Q: A tyrosine lies along one helix of the target, a RimJ/RimL family protein N-acetyltransferase from Flavobacteriales. What would it take for a 67-residue minibinder with two helices to bind this protein?

The target is: MEVTIRPLEENDAKISYLWRNDIEIWKYTGSKPTQAITYEIEKEWIKKVLKRENEIRFAICVGDNNEYVGNVQLTNITKTDAEFHIFVGNKEFHNKGIGTKATNLILNYSDKVLQLKIVYLFVNKENVAAIKSYKKCGFYEIERNKEQLKLIIKL

The starting binder is: MSKKISKEELIRLIKSFKEDLRAYINKFEEEYKNGKPSEEDIEEAIQLVEIMIQQFPHEIRRKAEEQ

In silico complex, binder last:
């Protein structure tokens, strides 16, 4: 399945707010919303984060219709490293390699365009599927605590 | 929409994009100096260029709205 990334846009909130209301999406985060997320709440959040200086945020799109299915981004960007986050919101696309393909795209962008040396992430220890996917992309563990692993890749 | 970006800042952003392209070209040349790119390598390069072309206008608009 063809996987692409493009800049995240405010109107992507029309789709992504639906993902925020699905409790399965929050399974490993511990940050589930205390109230329903409306389109307006999600749109304002996207508008706010798109103004941040040291972040780059993308929409993950799949197939010939460029269906918007998730988010991938780098935060805390410095000259040499950045923090990686990914989220495939549409459950029908889980376990189809979309997350892995999107991760490889942003890692390639990180290496060849941003000239970063290290990309790192944090993942819940219980999220075995995500950990396996990150390791297939070349990430390896450097730290752990009671809840999370820190993984890095050197570019 | 408020367009508070100065001419000097806009020129700086355009020059920054030029340097990003130069860096990518250098990386590409180094990777393939001893061989030919595969079809997969070509598609990957196309995808990266497309991402850069979409991201650069987005960054200009973002800077113009920071006022």
């Amino acid at each position: 399945m063809e996987v692409t990334i493009r800049p995240l846009e405010e109107n992507d909130a029309k789709i992504s707010y639906l993902w925020r209301n699905d409790i399965e999406i929050w399974k490993y985060t511990g940050s589930k919303p205390t109230q329903a997320i409306t389109y307006e709440i999600e749109k304002e959040w996207i508008k706010k984060v798109l103004k941040r200086e040291n972040e780059i945020r993308f929409a993950i799109c799949v197939g010939d219709n460029n269906e918007y299915v998730g988010n991938v981004q780098l935060t805390n960007i410095t000259k040499t490293d950045a923090e990686f986050h990914i989220f495939v919101g549409n459950k029908e696309f889980h376990n189809k390699g979309i997350g892995t393909k999107a991760t490889n795209l942003i890692l390639n962008y990180s290496d060849k365009v941003l000239q970063l040396k290290i990309v790192y992430l944090f993942v819940n220890k219980e999220n075995v599927a995500a950990i396996k996917s990150y390791k297939k992309c070349g990430f390896y563990e450097i730290e752990r605590n009671k809840e999370q692993l820190k993984l890095i890749i050197k570019l | 929409m408020s367009k508070k970006i100065s001419k000097e800042e806009l020129i700086r952003l355009i020059k920054s994009f030029k340097e990003d392209l130069r860096a990518y070209i250098n990386k590409f040349e180094e990777e393939y100096k001893n061989g030919k790119p595969s079809e997969e390598d070509i598609e990957e390069a196309i995808q990266l260029v497309e991402i850069m072309i979409q991201q650069f206008p987005h960054e200009i608009r973002r800077k113009a709205e920071e006022q």

A: Each round changes the running best, initially the starting binder, and is judged against it. All structures and effects come from computational prediction, with nothing measured. The starting binder has no reliable placement on the target.

Q: What happens with Y24→E and E31→Y in the binder's first helix, plus R62→E in its second?

A: The set is predicted to be deleterious. It adds negative charge overall, but neither version settles into a trustworthy pose, so no contact explains the decline.

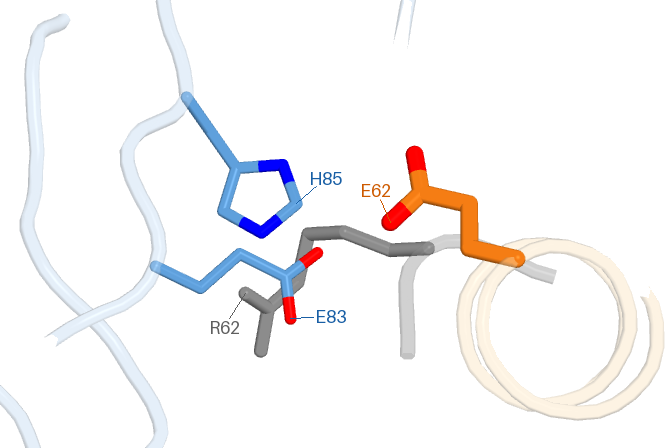
R62→E near target E83 and H85, with the old binder laid onto the new pose; in close-ups the old side chain is gray, the new one orange and target residues blue. The close-ups each come from a single predicted structure, whose polar contacts are dashed; only those that persist from model to model count as bonds in the text.

Q: And Q47→R and R62→Q in the second helix, with E66→T in the tail?

A: These are predicted to impair binding. In effect, a positive charge moves along the helix and a negative one leaves the tail. The placement remains too uncertain to say why that hurts.

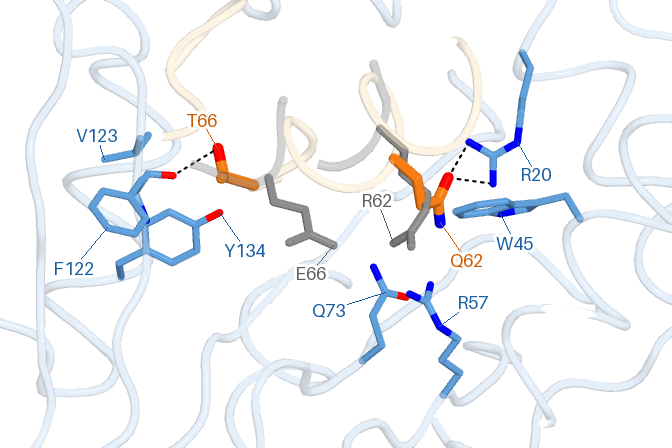
R62→Q and E66→T, with the old binder overlaid on the new pose, near target residues including R20, W45 and F122.

Q: What about Q47→E alone?

A: The modelled interaction gets weaker. An amide becomes an acid of similar size, again with no dependable contacts to interpret.

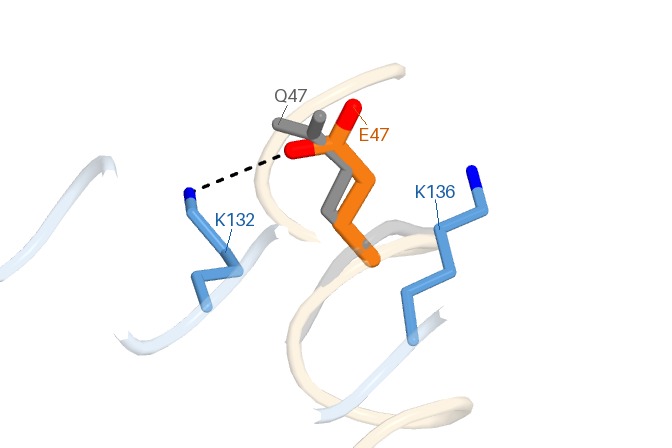
Q47→E near target K132 and K136, with the old binder overlaid on the new pose.

Q: How does M52→A, in the second helix, fare?

A: It is predicted to be harmful. Alanine removes most of a flexible hydrophobic side chain, though what that side chain might touch is unresolved. The starting binder remains the running best.

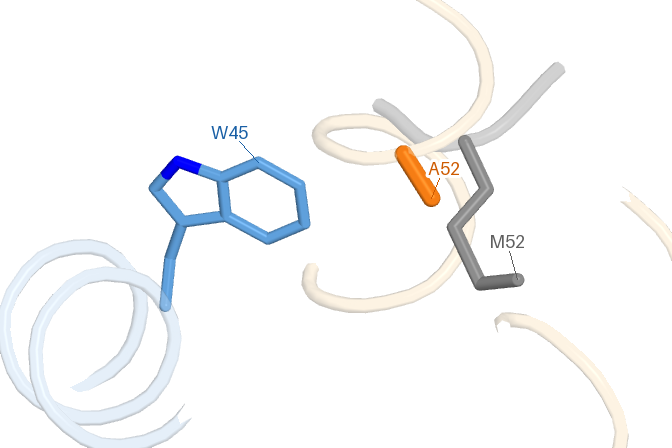
M52→A near target W45, with the old binder overlaid on the new pose.

Q: What do D20→H and Y24→L in the first helix do, together with Q55→V in the second?

A: They are predicted to improve binding greatly, and all three are carried forward. The binder now has a well-defined pose. Its H20 rests against target V113 and L114, while its L24 touches V113 and makes a backbone-to-backbone hydrogen bond with target K112. Binder V55 meets I56 and F58 on a target strand.

These target surfaces are largely hydrophobic, so shedding a charge, a hydroxyl and an amide plausibly makes them cheaper to bury. No one change can be given the credit.

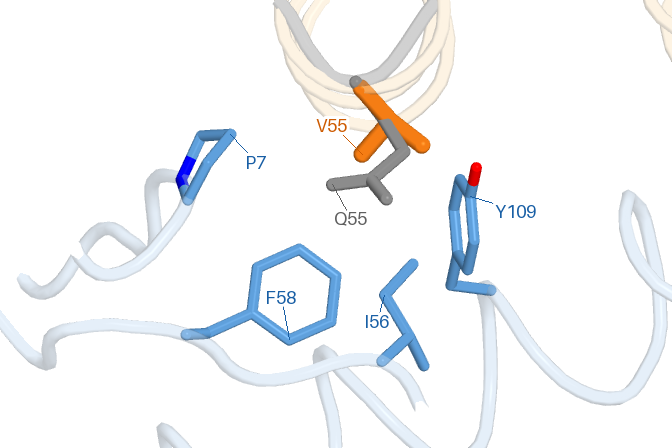
Q55→V with target P7, I56, F58 and Y109.

Q: What follows from A23→N, L24→F and E31→A, all in the first helix?

A: The trio is expected to enhance affinity and joins the running best. Like the alanine before it, binder N23 touches target Q115, but its amide also hydrogen-bonds to the backbone of target V113. Binder F24 keeps the backbone bond to target K112 while giving up the leucine's contact with V113, and A31 forfeits a salt bridge to K112.

The new hydrogen bond may outweigh those losses, although the changes are not separated.

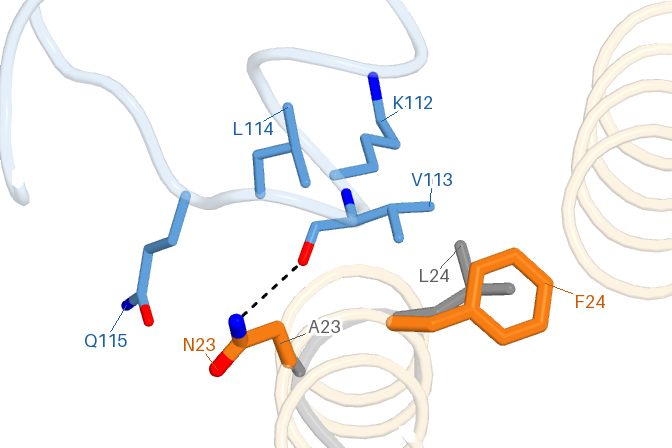
A23→N and L24→F beside target K112, V113, L114 and Q115.

Q: How about M52→A, R61→K and R62→I in the second helix?

A: The modelled interaction gets much weaker, and the pose becomes unreliable. In the running best, binder M52 lies against target Y109 and V113, R62 hydrogen-bonds to the backbone of target L50, and R61 has no consistent partner. Alanine offers less hydrophobic reach, and isoleucine has no side-chain donor. Either loss could matter.

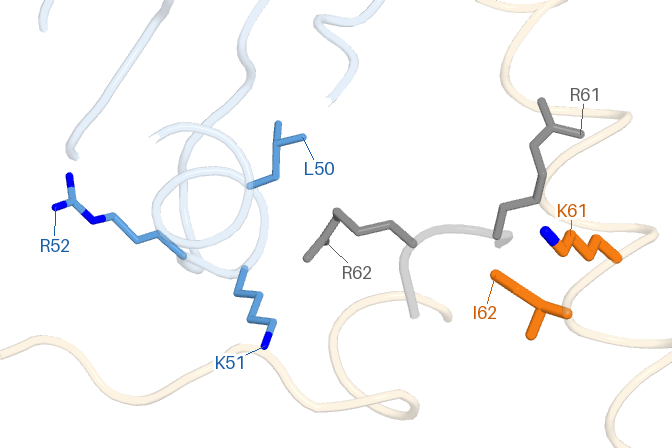
R62→I and R61→K, overlaid on the earlier pose, near target L50, K51 and R52.

Q: What does Q54→I, in the same helix, do alone?

A: It is predicted to be strongly deleterious. The binder's glutamine touches target R6 and P7, whereas isoleucine reaches only P7. Binder M52 also loses touch with target Y109. A side chain branched near the backbone may fit this edge poorly, shifting the helix.

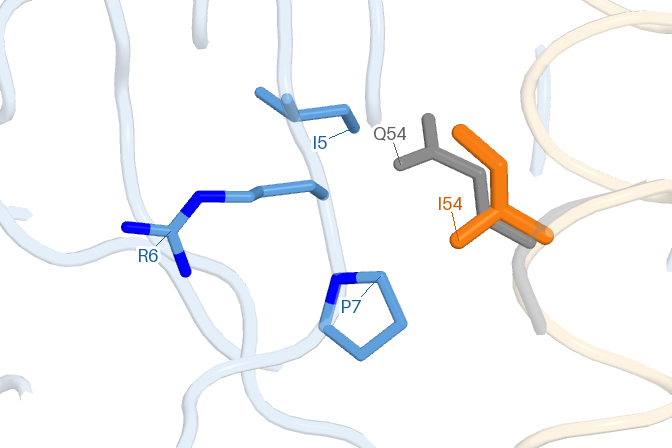
Q54→I beside target I5, R6 and P7.

Q: And Q67→N, at the binder's tip?

A: That is predicted to be neutral, and it is not kept. The glutamine only grazes target K51, and the shorter asparagine has no lasting contact, so little seems to be at stake.

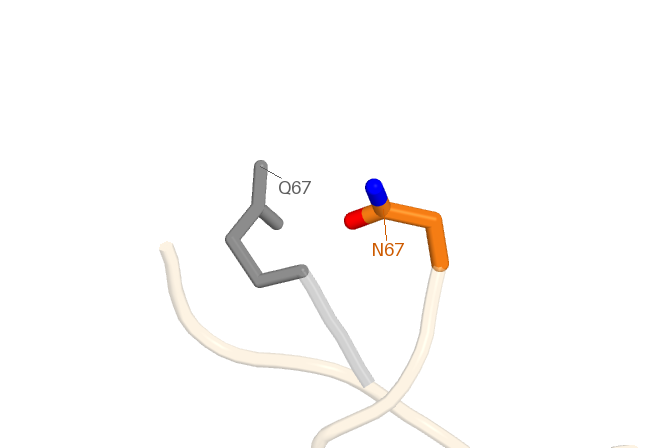
Q67→N, with the old binder overlaid on the new pose and no target residue close enough to draw.

Q: What comes of F24→H, E44→L and Q54→F, spread over both helices?

A: Together they are expected to reduce affinity sharply, and no clear pose survives. Binder E44, in the second helix, normally lies against target N108 and K112, hydrogen-bonding to the first and forming a salt bridge with the second. Leucine can make neither bond. The changes also put a bulky ring at binder position 54, near target R6 and P7, and a more polar ring at 24, so the cause may be shared.

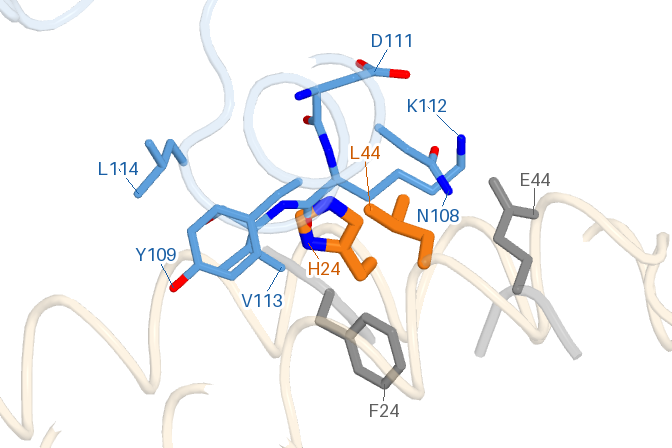
E44→L and F24→H, overlaid on the earlier pose, near target N108, Y109, K112 and V113.

Q: What about I51→K and K63→F in the second helix, with Q67→N?

A: This combination is predicted to be very harmful, leaving the placement uncertain. Binder I51 nestles among target I5, F58 and Y109, where a lysine would bury a charge in hydrophobic surroundings. Phenylalanine also cannot replace binder K63's salt bridge to target E53. Since Q67→N alone is predicted to be harmless, the other two are the likelier causes.

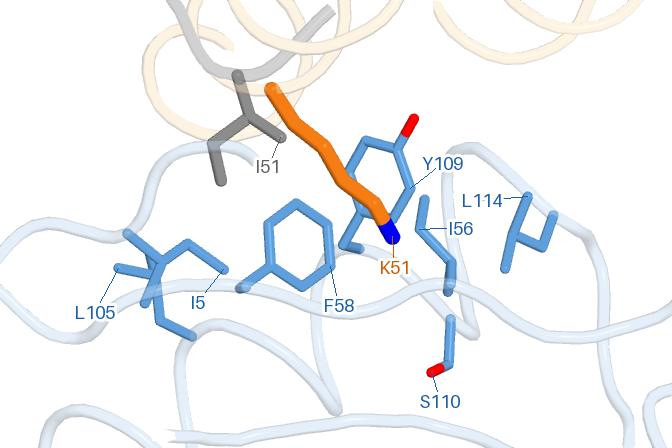
I51→K, overlaid on the earlier pose, among target residues including I5, F58 and Y109.

Q: How do E44→R, L48→R and K63→S, all in the second helix, turn out?

A: They are predicted to impair binding severely, with no dependable pose. Binder L48 sits against target N108, Y109 and K112, and E44 pairs with that same lysine. Two arginines would crowd positive charge around it, which probably repels. Serine also gives up the salt bridge to target E53.

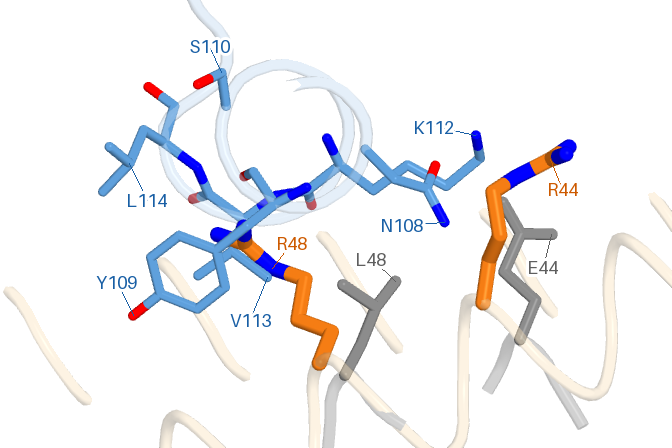
L48→R and E44→R, overlaid on the earlier pose, near target N108, Y109 and K112.

Q: And N23→L, F24→Y and Q67→S?

A: The modelled interaction gets far weaker, and the binder's position is again in doubt. Leucine cannot make binder N23's side-chain hydrogen bond to the backbone of target V113. Tyrosine restores the starting residue at binder position 24, adding a hydroxyl that may be awkward to accommodate. The tip, with its marginal contact, seems a less likely cause.

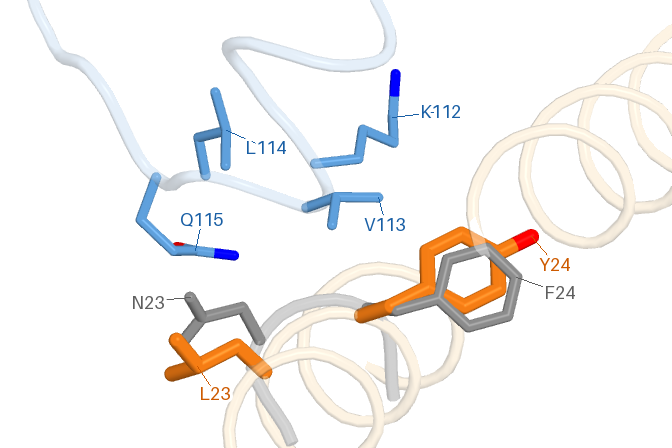
N23→L and F24→Y beside target K112, V113, L114 and Q115.

Q: What is the effect of K27→Q in the first helix, with M52→I and Q54→D in the second?

A: They are expected to reduce affinity. Binder K27 touches target D111 and K112 and forms a salt bridge with D111, while glutamine keeps only the K112 contact. Binder I52 retains target V113 but misses Y109, and D54 retains target P7 but misses R6.

Binder F24 gains contact with V113, and the positive charge near target K117 is gone, but these apparently do not compensate.

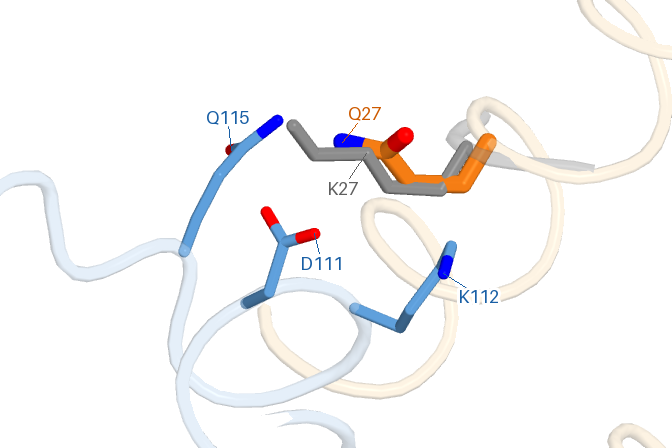
K27→Q with target D111, K112 and Q115.

Q: What about H20→F, E44→V and L48→V?

A: These are predicted to be highly deleterious, and the pose loses definition. Phenylalanine might seem suited to binder H20's neighbors, target V113 and L114, but it is not tested alone. Valine at 44 cannot bond to target N108 or K112 through its side chain, and at 48 it has less reach toward target Y109. Valines also favor helices less than the residues they replace.

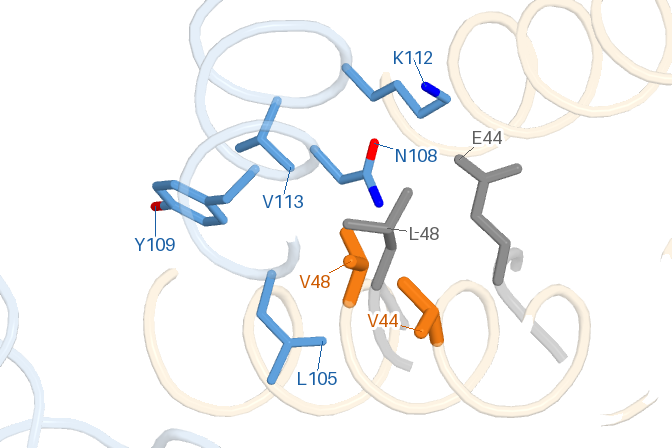
L48→V and E44→V near target L105, N108, Y109, K112 and V113.

Q: How does Q47→M do by itself?

A: It is predicted to impair binding greatly, with no reliable placement left. Binder Q47 rests against target L105, which looks a reasonable partner for methionine, so the contacts do not explain this result.

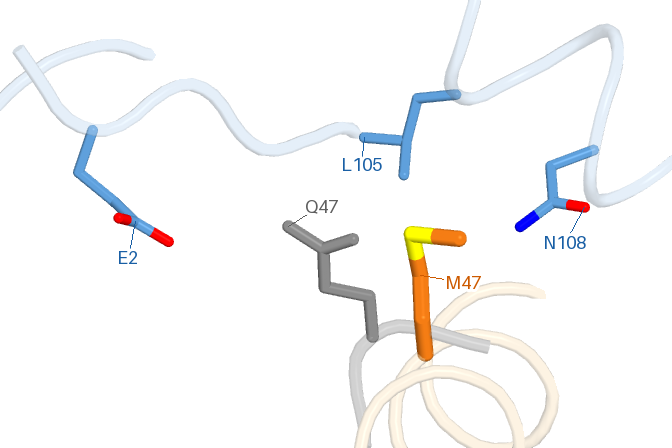
Q47→M, overlaid on the earlier pose, near target E2, L105 and N108.

Q: And E44→A, Q47→F and L48→M together?

A: The modelled interaction weakens greatly, and the pose is unresolved. Alanine removes the binder's polar links to target N108 and K112, while the other changes reshape the surface facing target L105 and Y109. A nonpolar residue at 47 again accompanies a predicted loss, though here it shares the blame.

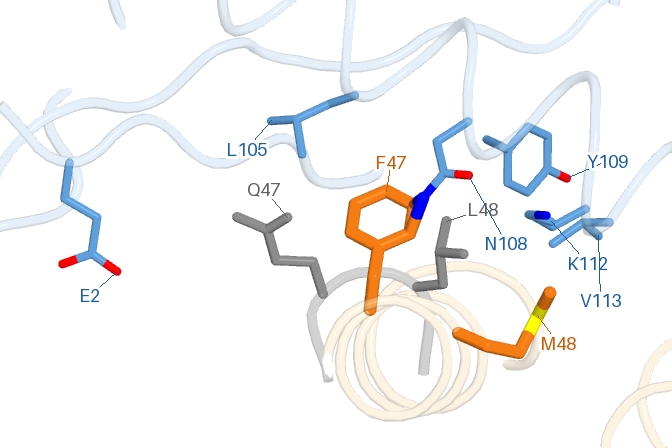
L48→M and Q47→F near target E2, L105, N108, Y109, K112 and V113.

Q: What does R62→Y do?

A: It is predicted to be strongly beneficial and is carried forward. The binder's arginine hydrogen-bonds to the backbone of target L50. Tyrosine instead lies against target L50 and E10 and hydrogen-bonds to E10. A ring tipped with a hydroxyl plausibly suits this mixed surface, a combination that the glutamate, glutamine and isoleucine tried here lack.

Elsewhere, binder H58 gains contact with target L50, and binder R12 forms a salt bridge with target E53, although binder E9 also approaches that acid. Binder Q47, M52 and Q54 lose touch with target L105, Y109 and R6, respectively, so those contacts alone cannot be essential.

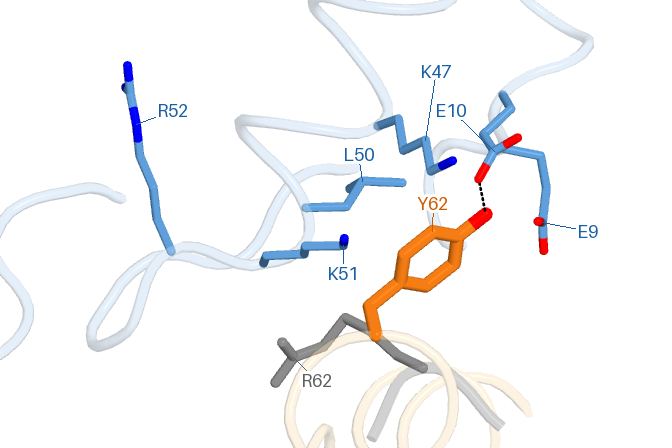
R62→Y with target E9, E10, K47, L50, K51 and R52.

Q: Which design comes out best overall?

A: The one carrying D20→H, A23→N, Y24→F, E31→A, Q55→V and R62→Y. It has a confidently modelled interface and is predicted to bind far better than the starting binder.

Its sequence is: MSKKISKEELIRLIKSFKEHLRNFINKFEEAYKNGKPSEEDIEEAIQLVEIMIQVFPHEIRYKAEEQ

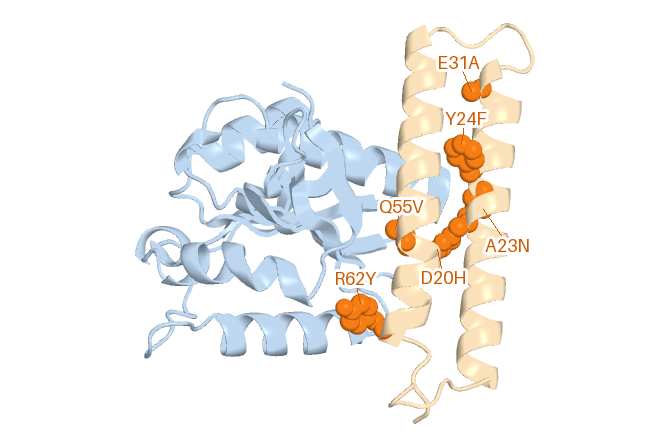
The final complex, with the target pale blue, the binder pale orange and side chains that differ from the start as orange spheres.

Q: What does this target want from a binder?

A: The predictions favor a hydrophobic center, with binder L48, I51, M52 and V55 covering target I5, I56, F58, Y109 and V113. At one side, they favor binder H20 against target V113 and L114, a hydrogen-bond donor such as N23 for the V113 backbone, and F24 with its backbone bonded to target K112. Complementary charges border this patch: binder E44 for target K112, and binder K27 for target D111.

At the other side, the clearest single gain is tyrosine at binder position 62, against target E10 and L50. Nearby, binder H58 and K63 hydrogen-bond to the target's backbone, and binder R12, R61 and E65 pair with target E53, E9 and K51, respectively.

The predictions disfavor charge in the hydrophobic center, smaller side chains at binder positions 48 and 52, and loss of the acid at 44, though that evidence comes mostly from combined changes. They also favor leaving the binder's glutamines at 47 and 54 alone, since a hydrophobic replacement at either is enough to weaken the modelled interaction sharply.